Engineer: The target is small ribosomal subunit protein bS6 from Alphaproteobacteria: MSNFELVCIYKAELNKQIQNKINENVEKSINEKGGKIIDKEIWGLKDLSYPINKSKKGFYIFFQIDIDSRELAKLNNALNLEENIIRHMAIKVEKHETLPTIMAEQKTN

The starting nanobody, numbered sequentially along the chain, is: QVQLQESGGGLVQAGGSLRLSCAASGNLSGILLVGWYRQAPGKEREFVAAILLDGIANYADSVKGRFTISRDNAKNTVYLQMNSLKPEDTAVYYCASTSTPYWGQGTQVTVSS

Modelled complex:
Amino acid sequence: MSNFELVCIYKAELNKQIQNKINENVEKSINEKGGKIIDKEIWGLKDLSYPINKSKKGFYIFFQIDIDSRELAKLNNALNLEENIIRHMAIKVEKHETLPTIMAEQKTN
Amino acid sequence: QVQLQESGGGLVQAGGSLRLSCAASGNLSGILLVGWYRQAPGKEREFVAAILLDGIANYADSVKGRFTISRDNAKNTVYLQMNSLKPEDTAVYYCASTSTPYWGQGTQVTVSS
Repeated sequence: MSNFELVCIYKAELNKQIQNKINENVEKSINEKGGKIIDKEIWGLKDLSYPINKSKKGFYIFFQIDIDSRELAKLNNALNLEENIIRHMAIKVEKHETLPTIMAEQKTN
Repeated sequence: QVQLQESGGGLVQAGGSLRLSCAASGNLSGILLVGWYRQAPGKEREFVAAILLDGIANYADSVKGRFTISRDNAKNTVYLQMNSLKPEDTAVYYCASTSTPYWGQGTQVTVSS
């Protein structure tokens, strides 16, 4: 088990119900691989510095997860199959800091 | 344990330019996101810009088109290029990351009319 920070960027213009469904699927995929979601934080809709899939906006969400490093490649593959996730990246960290992060100027309701 | 240090602030006339630096004490490639924030007297700290590890960035509406965030992995430094500065941009500017929960002392930017 290692600690990872995961950022996902969803397609802009998704309603909250669809966003929540994607969040549930991401969390399910992590749990199915023996991982745990420690916390999450919505960063919200952002203008992108360059277009991704012709979109100039993306909806950012941040996850703090614990998962076996050997399972990370499988998680990345699962995230690649989700059509509404236009970008994702994970990086190993030494420990999870207590939220909020510097990106959370507003609390999640 | 990565530390971030702000520099490059100063006094500049409206319409001028300034480049801020955020130097990392460790390997910048191990940090998912670095952001710039600012706090003006009597106001709360506000988001300015952030850059992800892969180079994608985002900006507050108030600085979009005028400020550019970038990273130089060889120098372990993130930059904020500030153009077309306005008096409203006067603030202490801070850099921080998702893995550094502490605010530094910041760097003062003062834009005179």

Analyst: All structures and binding outcomes here are computed estimates, and none has been measured.

Engineer: What happens with Gly30 to Ala and Leu33 to Ile in the binder's CDR1, plus Asp54 to Pro in CDR2?

Analyst: Predicted binding is much weaker, and no reliable pose emerges. Leu33 originally lies against the target's Trp43, Ile102 and Met103, while Asp54 forms a salt bridge with target Arg87. Proline cannot supply that charge, though any of the changes could contribute.

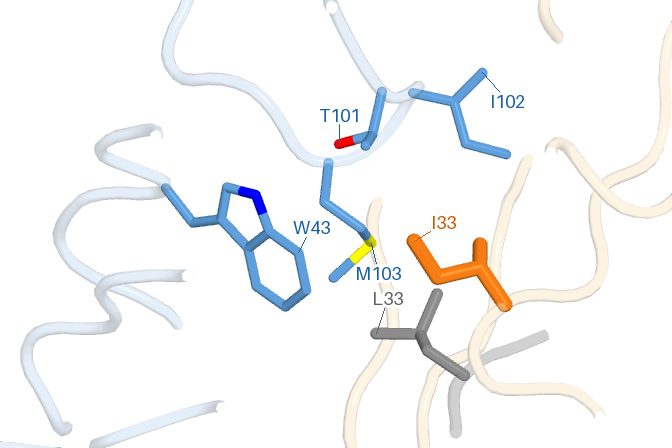
Leu33 to Ile near Trp43, Ile102 and Met103, with the old side chain gray, the new one orange and target residues blue. Each close-up shows one of several predicted models, with close polar atoms joined by dashes; the description keeps to bonds found in a majority of the models.

Engineer: What about Leu33 to Glu, with Ala50 to Ser and Leu53 to Tyr in CDR2?

Analyst: The modelled interaction gets far weaker, leaving the pose uncertain. Leu33 and Ala50 both touch target Met103 in the parent sequence, so charged or polar replacements may suit that greasy surface poorly. Leu53 has little contact to lose.

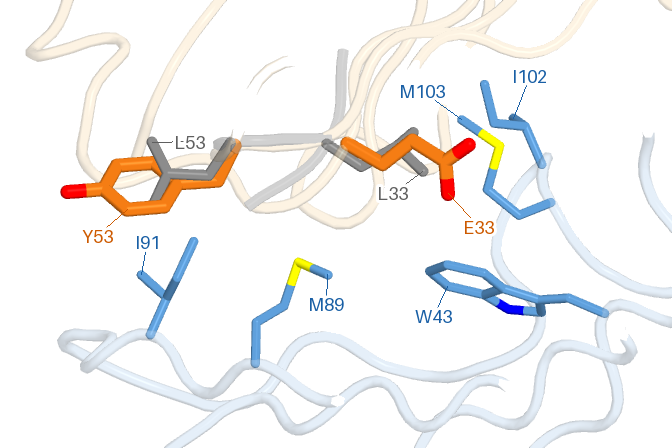
Leu33 to Glu and Leu53 to Tyr, with target Trp43, Met89, Ile91 and Met103.

Engineer: And Ala57 to Thr, in CDR2?

Analyst: That is expected to enhance affinity, and it becomes the parent sequence. Position 57 keeps one hydrogen bond to target Ser49 but loses the backbone-to-backbone one. Neighboring Asn58 gains bonds to the target's Tyr60 and Asp47 backbone, so the benefit may come from resettling the loop.

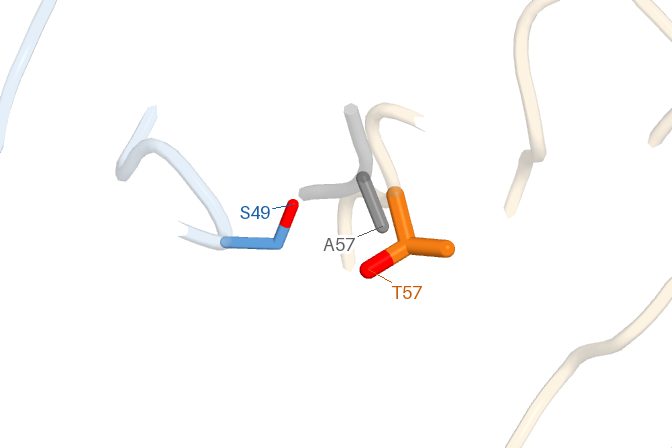
Ala57 to Thr beside target Ser49.

Engineer: How do Gly35 to Tyr in CDR1, Ile56 to Met and Asn58 to Trp fare together?

Analyst: Predicted binding is much stronger, and all three enter the parent sequence. Tyr35 rests on target Ile102, which glycine only grazes. Met56 spans the target's Leu48, Ser49, Tyr50 and Ile52, where isoleucine meets Tyr50 and Arg87. Trp58 gives up the hydrogen bond to Tyr60 but covers Lys46, Tyr60 and Met103. Burying more nonpolar surface probably helps, though the credit cannot be divided.

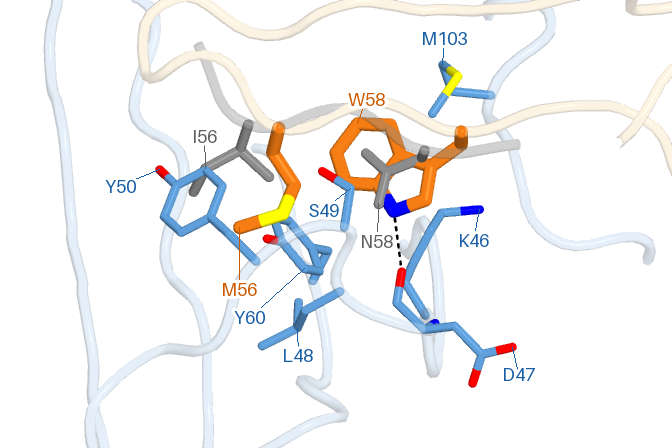
Ile56 to Met and Asn58 to Trp, with target Lys46, Leu48, Tyr50, Tyr60 and Met103.

Engineer: Suppose Leu32 goes to Phe in CDR1, and Thr57 to Asp.

Analyst: This is expected to hurt badly, with no dependable pose. Leu32 nestles among the target's Val7, Phe62, Met89 and Ile91, where a ring may be too bulky. Aspartate could also disturb Thr57's hydrogen bonding to target Ser49.

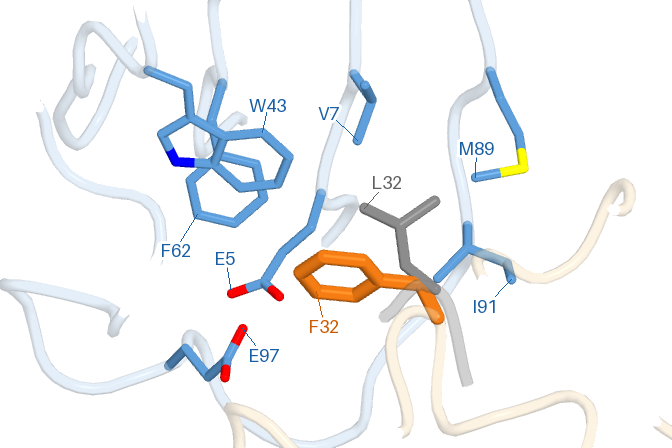
Leu32 to Phe among target Val7, Phe62, Met89 and Ile91.

Engineer: What of Met56 to Tyr, with Thr98 to Asn in CDR3?

Analyst: Predicted binding falls sharply, and the binder has no convincing placement. A rigid ring may not follow the target's Leu48 to Ile52 loop as methionine does. Thr98's hydrogen bond to target Glu5 and its contacts with Trp43 and Phe62 are also at stake.

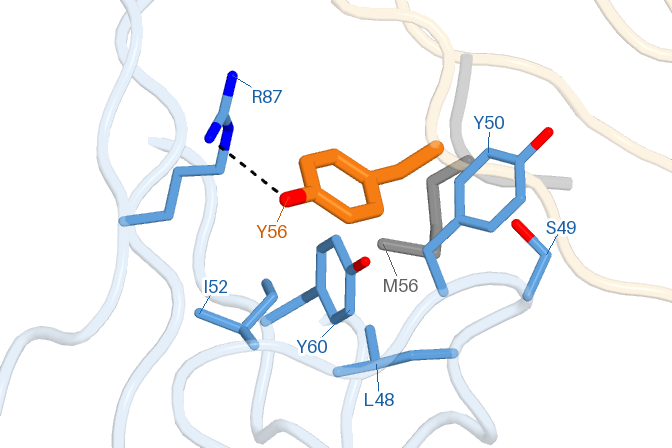
Met56 to Tyr near target Leu48, Ser49, Tyr50 and Ile52.

Engineer: Gly30 to Leu with Met56 to Thr?

Analyst: The modelled interaction gets weaker. Position 30 only brushes target Ile91 and Lys92 either way. Thr56 hydrogen bonds to target Ser49 but no longer reaches Leu48, Tyr50 or Ile52, and binder Asp54 loses its bonds to Tyr50. The shorter side chain at 56 seems the likelier cause.

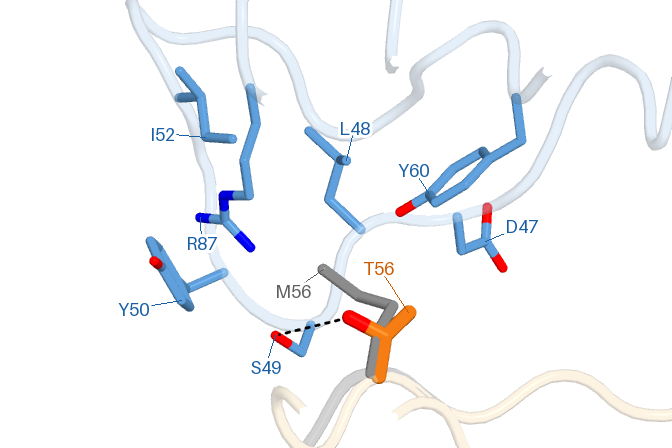
Met56 to Thr, with target Leu48, Ser49, Tyr50 and Ile52.

Engineer: What does Leu52 to His do in CDR2?

Analyst: It is expected to reduce affinity greatly. Both residues touch target Met89, and binder Trp58 loses its bond to the Asp47 backbone. Those contacts hardly explain so large a drop, but a polar ring may be costly to bury here.

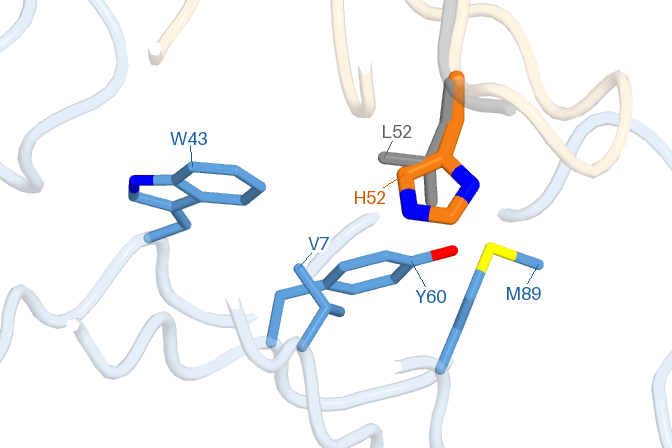
Leu52 to His near target Val7, Trp43, Tyr60 and Met89.

Engineer: And Thr57 to Ser?

Analyst: Predicted binding is essentially unchanged, so threonine stays. Serine retains the hydroxyl and both hydrogen bonds to target Ser49, suggesting that the methyl group matters little.

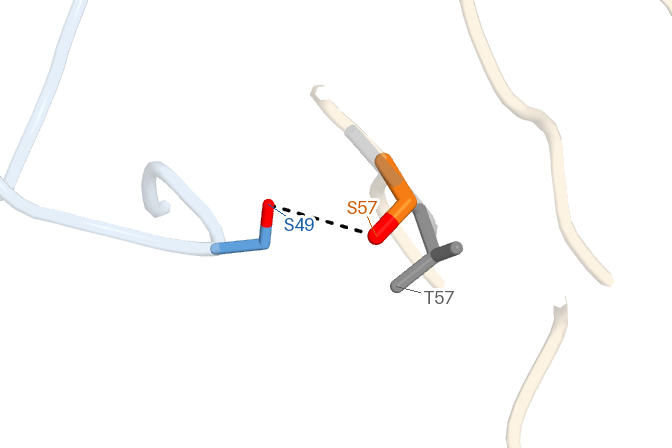
Thr57 to Ser beside target Ser49.

Engineer: How about Met56 to Leu alone?

Analyst: Predicted binding is weaker. Leucine keeps the target's Leu48 and Tyr50 but misses Ser49 and Ile52. Being hydrophobic is apparently not enough, and methionine's longer, unbranched chain seems to fit this loop better.

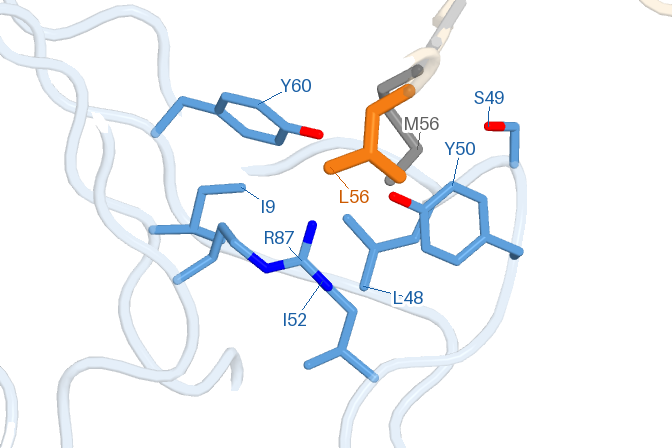
Met56 to Leu, with target Leu48, Ser49, Tyr50 and Ile52.

Engineer: Does Trp58 to Phe matter?

Analyst: The modelled interaction holds about level, and tryptophan is kept. Phenylalanine covers the same target residues, Lys46, Tyr60 and Met103, without the hydrogen bond to Asp47's backbone. Aromatic coverage seems to matter more than that bond, although a salt bridge gained between binder Lys64 and Asp47 may compensate.

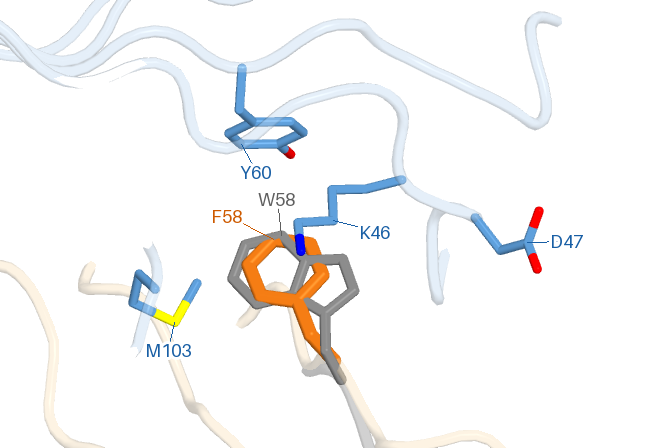
Trp58 to Phe against target Lys46, Asp47, Tyr60 and Met103.

Engineer: What if Gly30 to Leu is paired with Leu33 to Ile?

Analyst: The pair is expected to help, and it joins the parent sequence. Leu30 remains peripheral, and Ile33 touches target Trp43 and Met103 just as leucine does. Elsewhere, binder Tyr35 gains Met103, Arg45 gains Ile102 and Trp58 gains Trp43, while a few contacts disappear. The benefit may be indirect and cannot be assigned to either change.

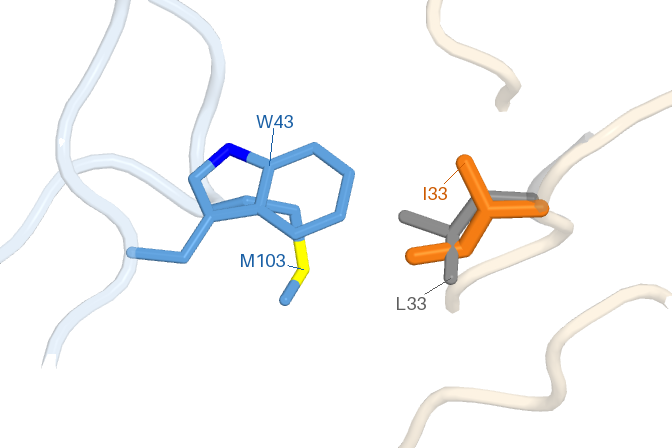
Leu33 to Ile against target Trp43 and Met103.

Engineer: Tyr35 to Glu together with Ala50 to Gly?

Analyst: Predicted binding is far weaker, and the pose shifts. Glu35 makes a salt bridge to target Lys46 but leaves Ile102, Gly50 lets go of Met103, and the framework's Phe47 loses both. The new charge pair apparently cannot replace that hydrophobic contact.

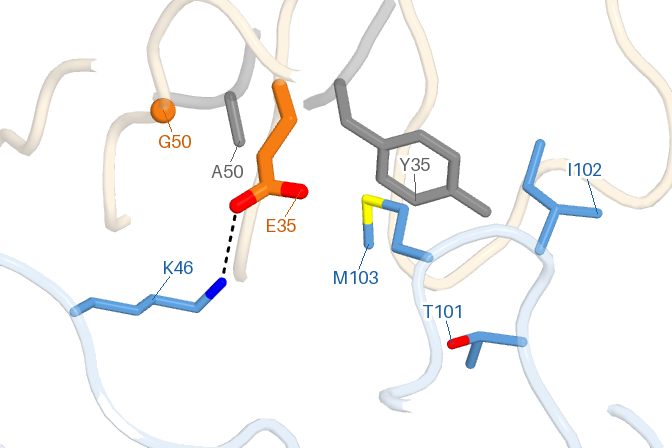
Tyr35 to Glu and Ala50 to Gly, with target Lys46, Ile102 and Met103.

Engineer: And Tyr35 to Pro by itself?

Analyst: A large loss of affinity is expected, with no trustworthy pose. Proline removes the ring lying on target Ile102 and Met103, and may also distort the binder's strand.

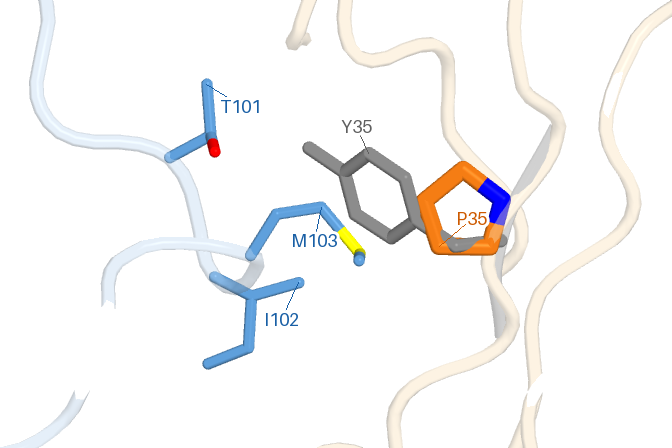
Tyr35 to Pro, laid onto the parent's pose near target Thr101, Ile102 and Met103.

Engineer: What comes of Ile33 to Asp?

Analyst: The modelled interaction gets much weaker, and its geometry becomes uncertain. Isoleucine sits against target Trp43 and Met103, where a carboxylate would probably shed water without finding a compensating charge.

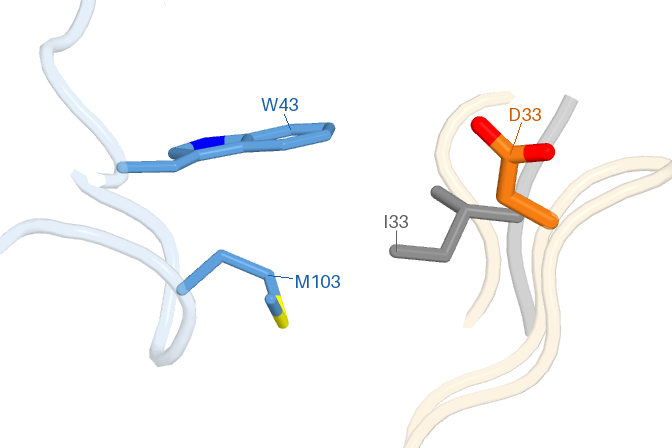
Ile33 to Asp, laid onto the parent's pose beside target Trp43 and Met103.

Engineer: How does Leu52 to Ala combine with Met56 to Leu?

Analyst: Predicted binding drops steeply. Position 52 trades target Tyr60 for Met89, and Leu56 retains only Tyr50. Leu56 alone has a milder predicted cost in an earlier parent, so alanine may add to it by leaving a gap.

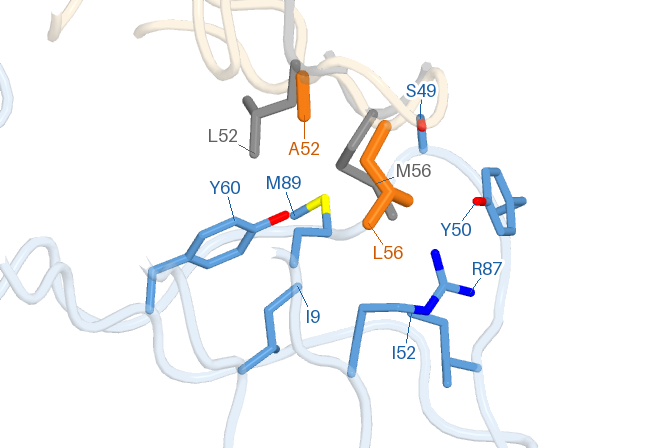
Leu52 to Ala and Met56 to Leu, with target Tyr50, Ile52, Tyr60 and Met89.

Engineer: Leu32 to Tyr with Thr98 to Ala?

Analyst: These are expected to hurt severely, and no clear pose forms. Tyrosine may crowd leucine's site among target Val7, Phe62, Met89 and Ile91, while alanine lacks the hydroxyl that bonds to Glu5. Either could be responsible.

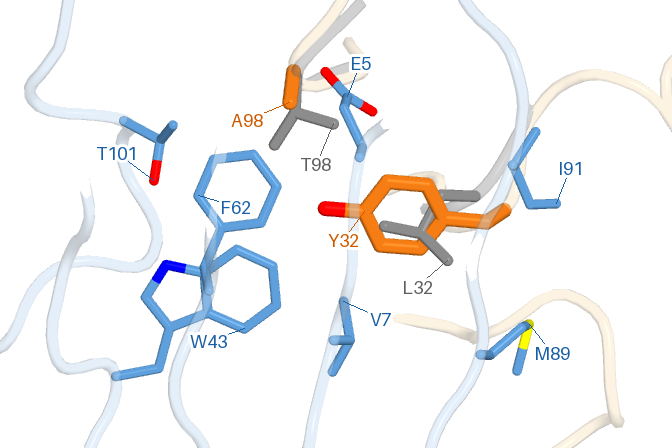
Leu32 to Tyr and Thr98 to Ala, with target Glu5, Val7, Phe62 and Met89.

Engineer: What about returning Ile33 to Leu, along with Met56 to Leu?

Analyst: The variant is expected to reduce affinity. Position 33 keeps target Trp43 and Met103, whereas Leu56 again holds only Tyr50. That echoes the earlier result for Leu56 alone, so it says little about position 33.

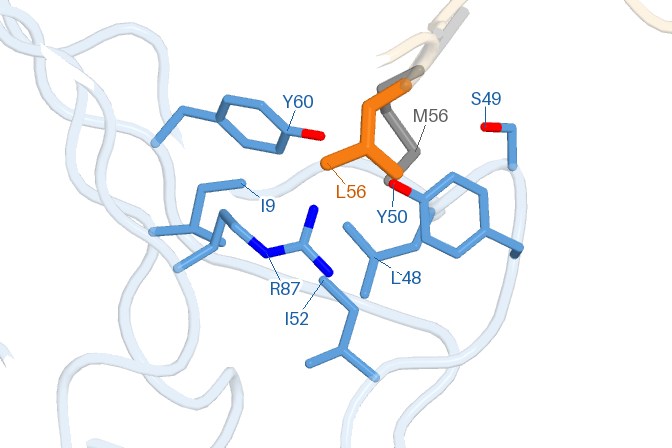
Met56 to Leu near target Leu48, Ser49, Tyr50 and Ile52.

Engineer: And Leu30 to Ser, Met56 to Leu and Trp58 to Ser?

Analyst: Predicted binding is much weaker. Ser30 stays marginal, and Leu56 loses target Leu48 and Ser49. Ser58 hydrogen bonds to Tyr60 but gives up tryptophan's contact with Trp43, Lys46, Tyr60 and Met103, which plausibly deepens the loss.

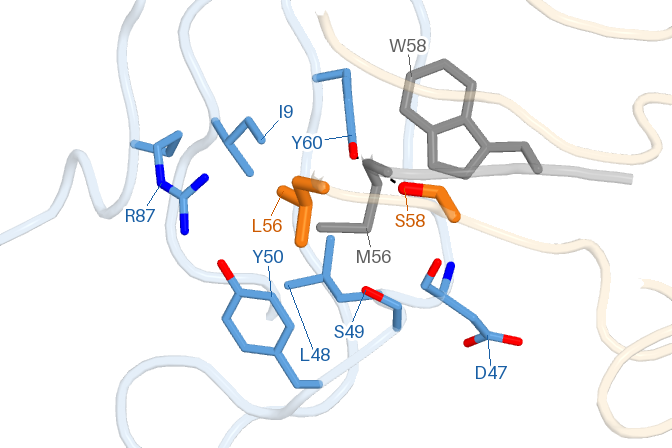
Met56 to Leu and Trp58 to Ser, with target Asp47, Leu48, Tyr50 and Tyr60.

Engineer: Which design is best overall?

Analyst: The one carrying Gly30 to Leu, Leu33 to Ile, Gly35 to Tyr, Ile56 to Met, Ala57 to Thr and Asn58 to Trp. Its modelled interface is confident, and predicted binding is far stronger than at the start: QVQLQESGGGLVQAGGSLRLSCAASGNLSLILIVYWYRQAPGKEREFVAAILLDGMTWYADSVKGRFTISRDNAKNTVYLQMNSLKPEDTAVYYCASTSTPYWGQGTQVTVSS

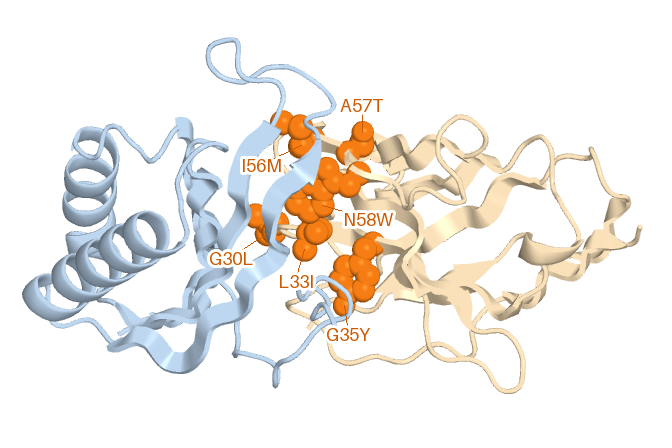
The final complex, with the target pale blue, the binder pale orange and side chains that differ from the start as orange spheres.

Engineer: What does this target want from a binder?

Analyst: The predictions favor broad hydrophobic coverage. The binder's Ile33, Tyr35 and Ala50, with framework Tyr37, Arg45 and Phe47, cover the target's Trp43, Ile102 and Met103. They also favor leucine at 52, methionine at 56 along the target's Leu48 to Ile52 loop, tryptophan or phenylalanine at 58 over Tyr60, and threonine or serine at 57 facing Ser49.

Binder Leu32 in the patch around target Val7 and Phe62, Asp54 paired with Arg87, and Thr98 bonded to Glu5 look worth keeping, though none is changed alone. The predictions disfavor aspartate at 33, proline at 35, histidine at 52 and leucine at 56. Less certainly, they argue against rings at 32 and against trading hydrophobic coverage for a single hydrogen bond or salt bridge.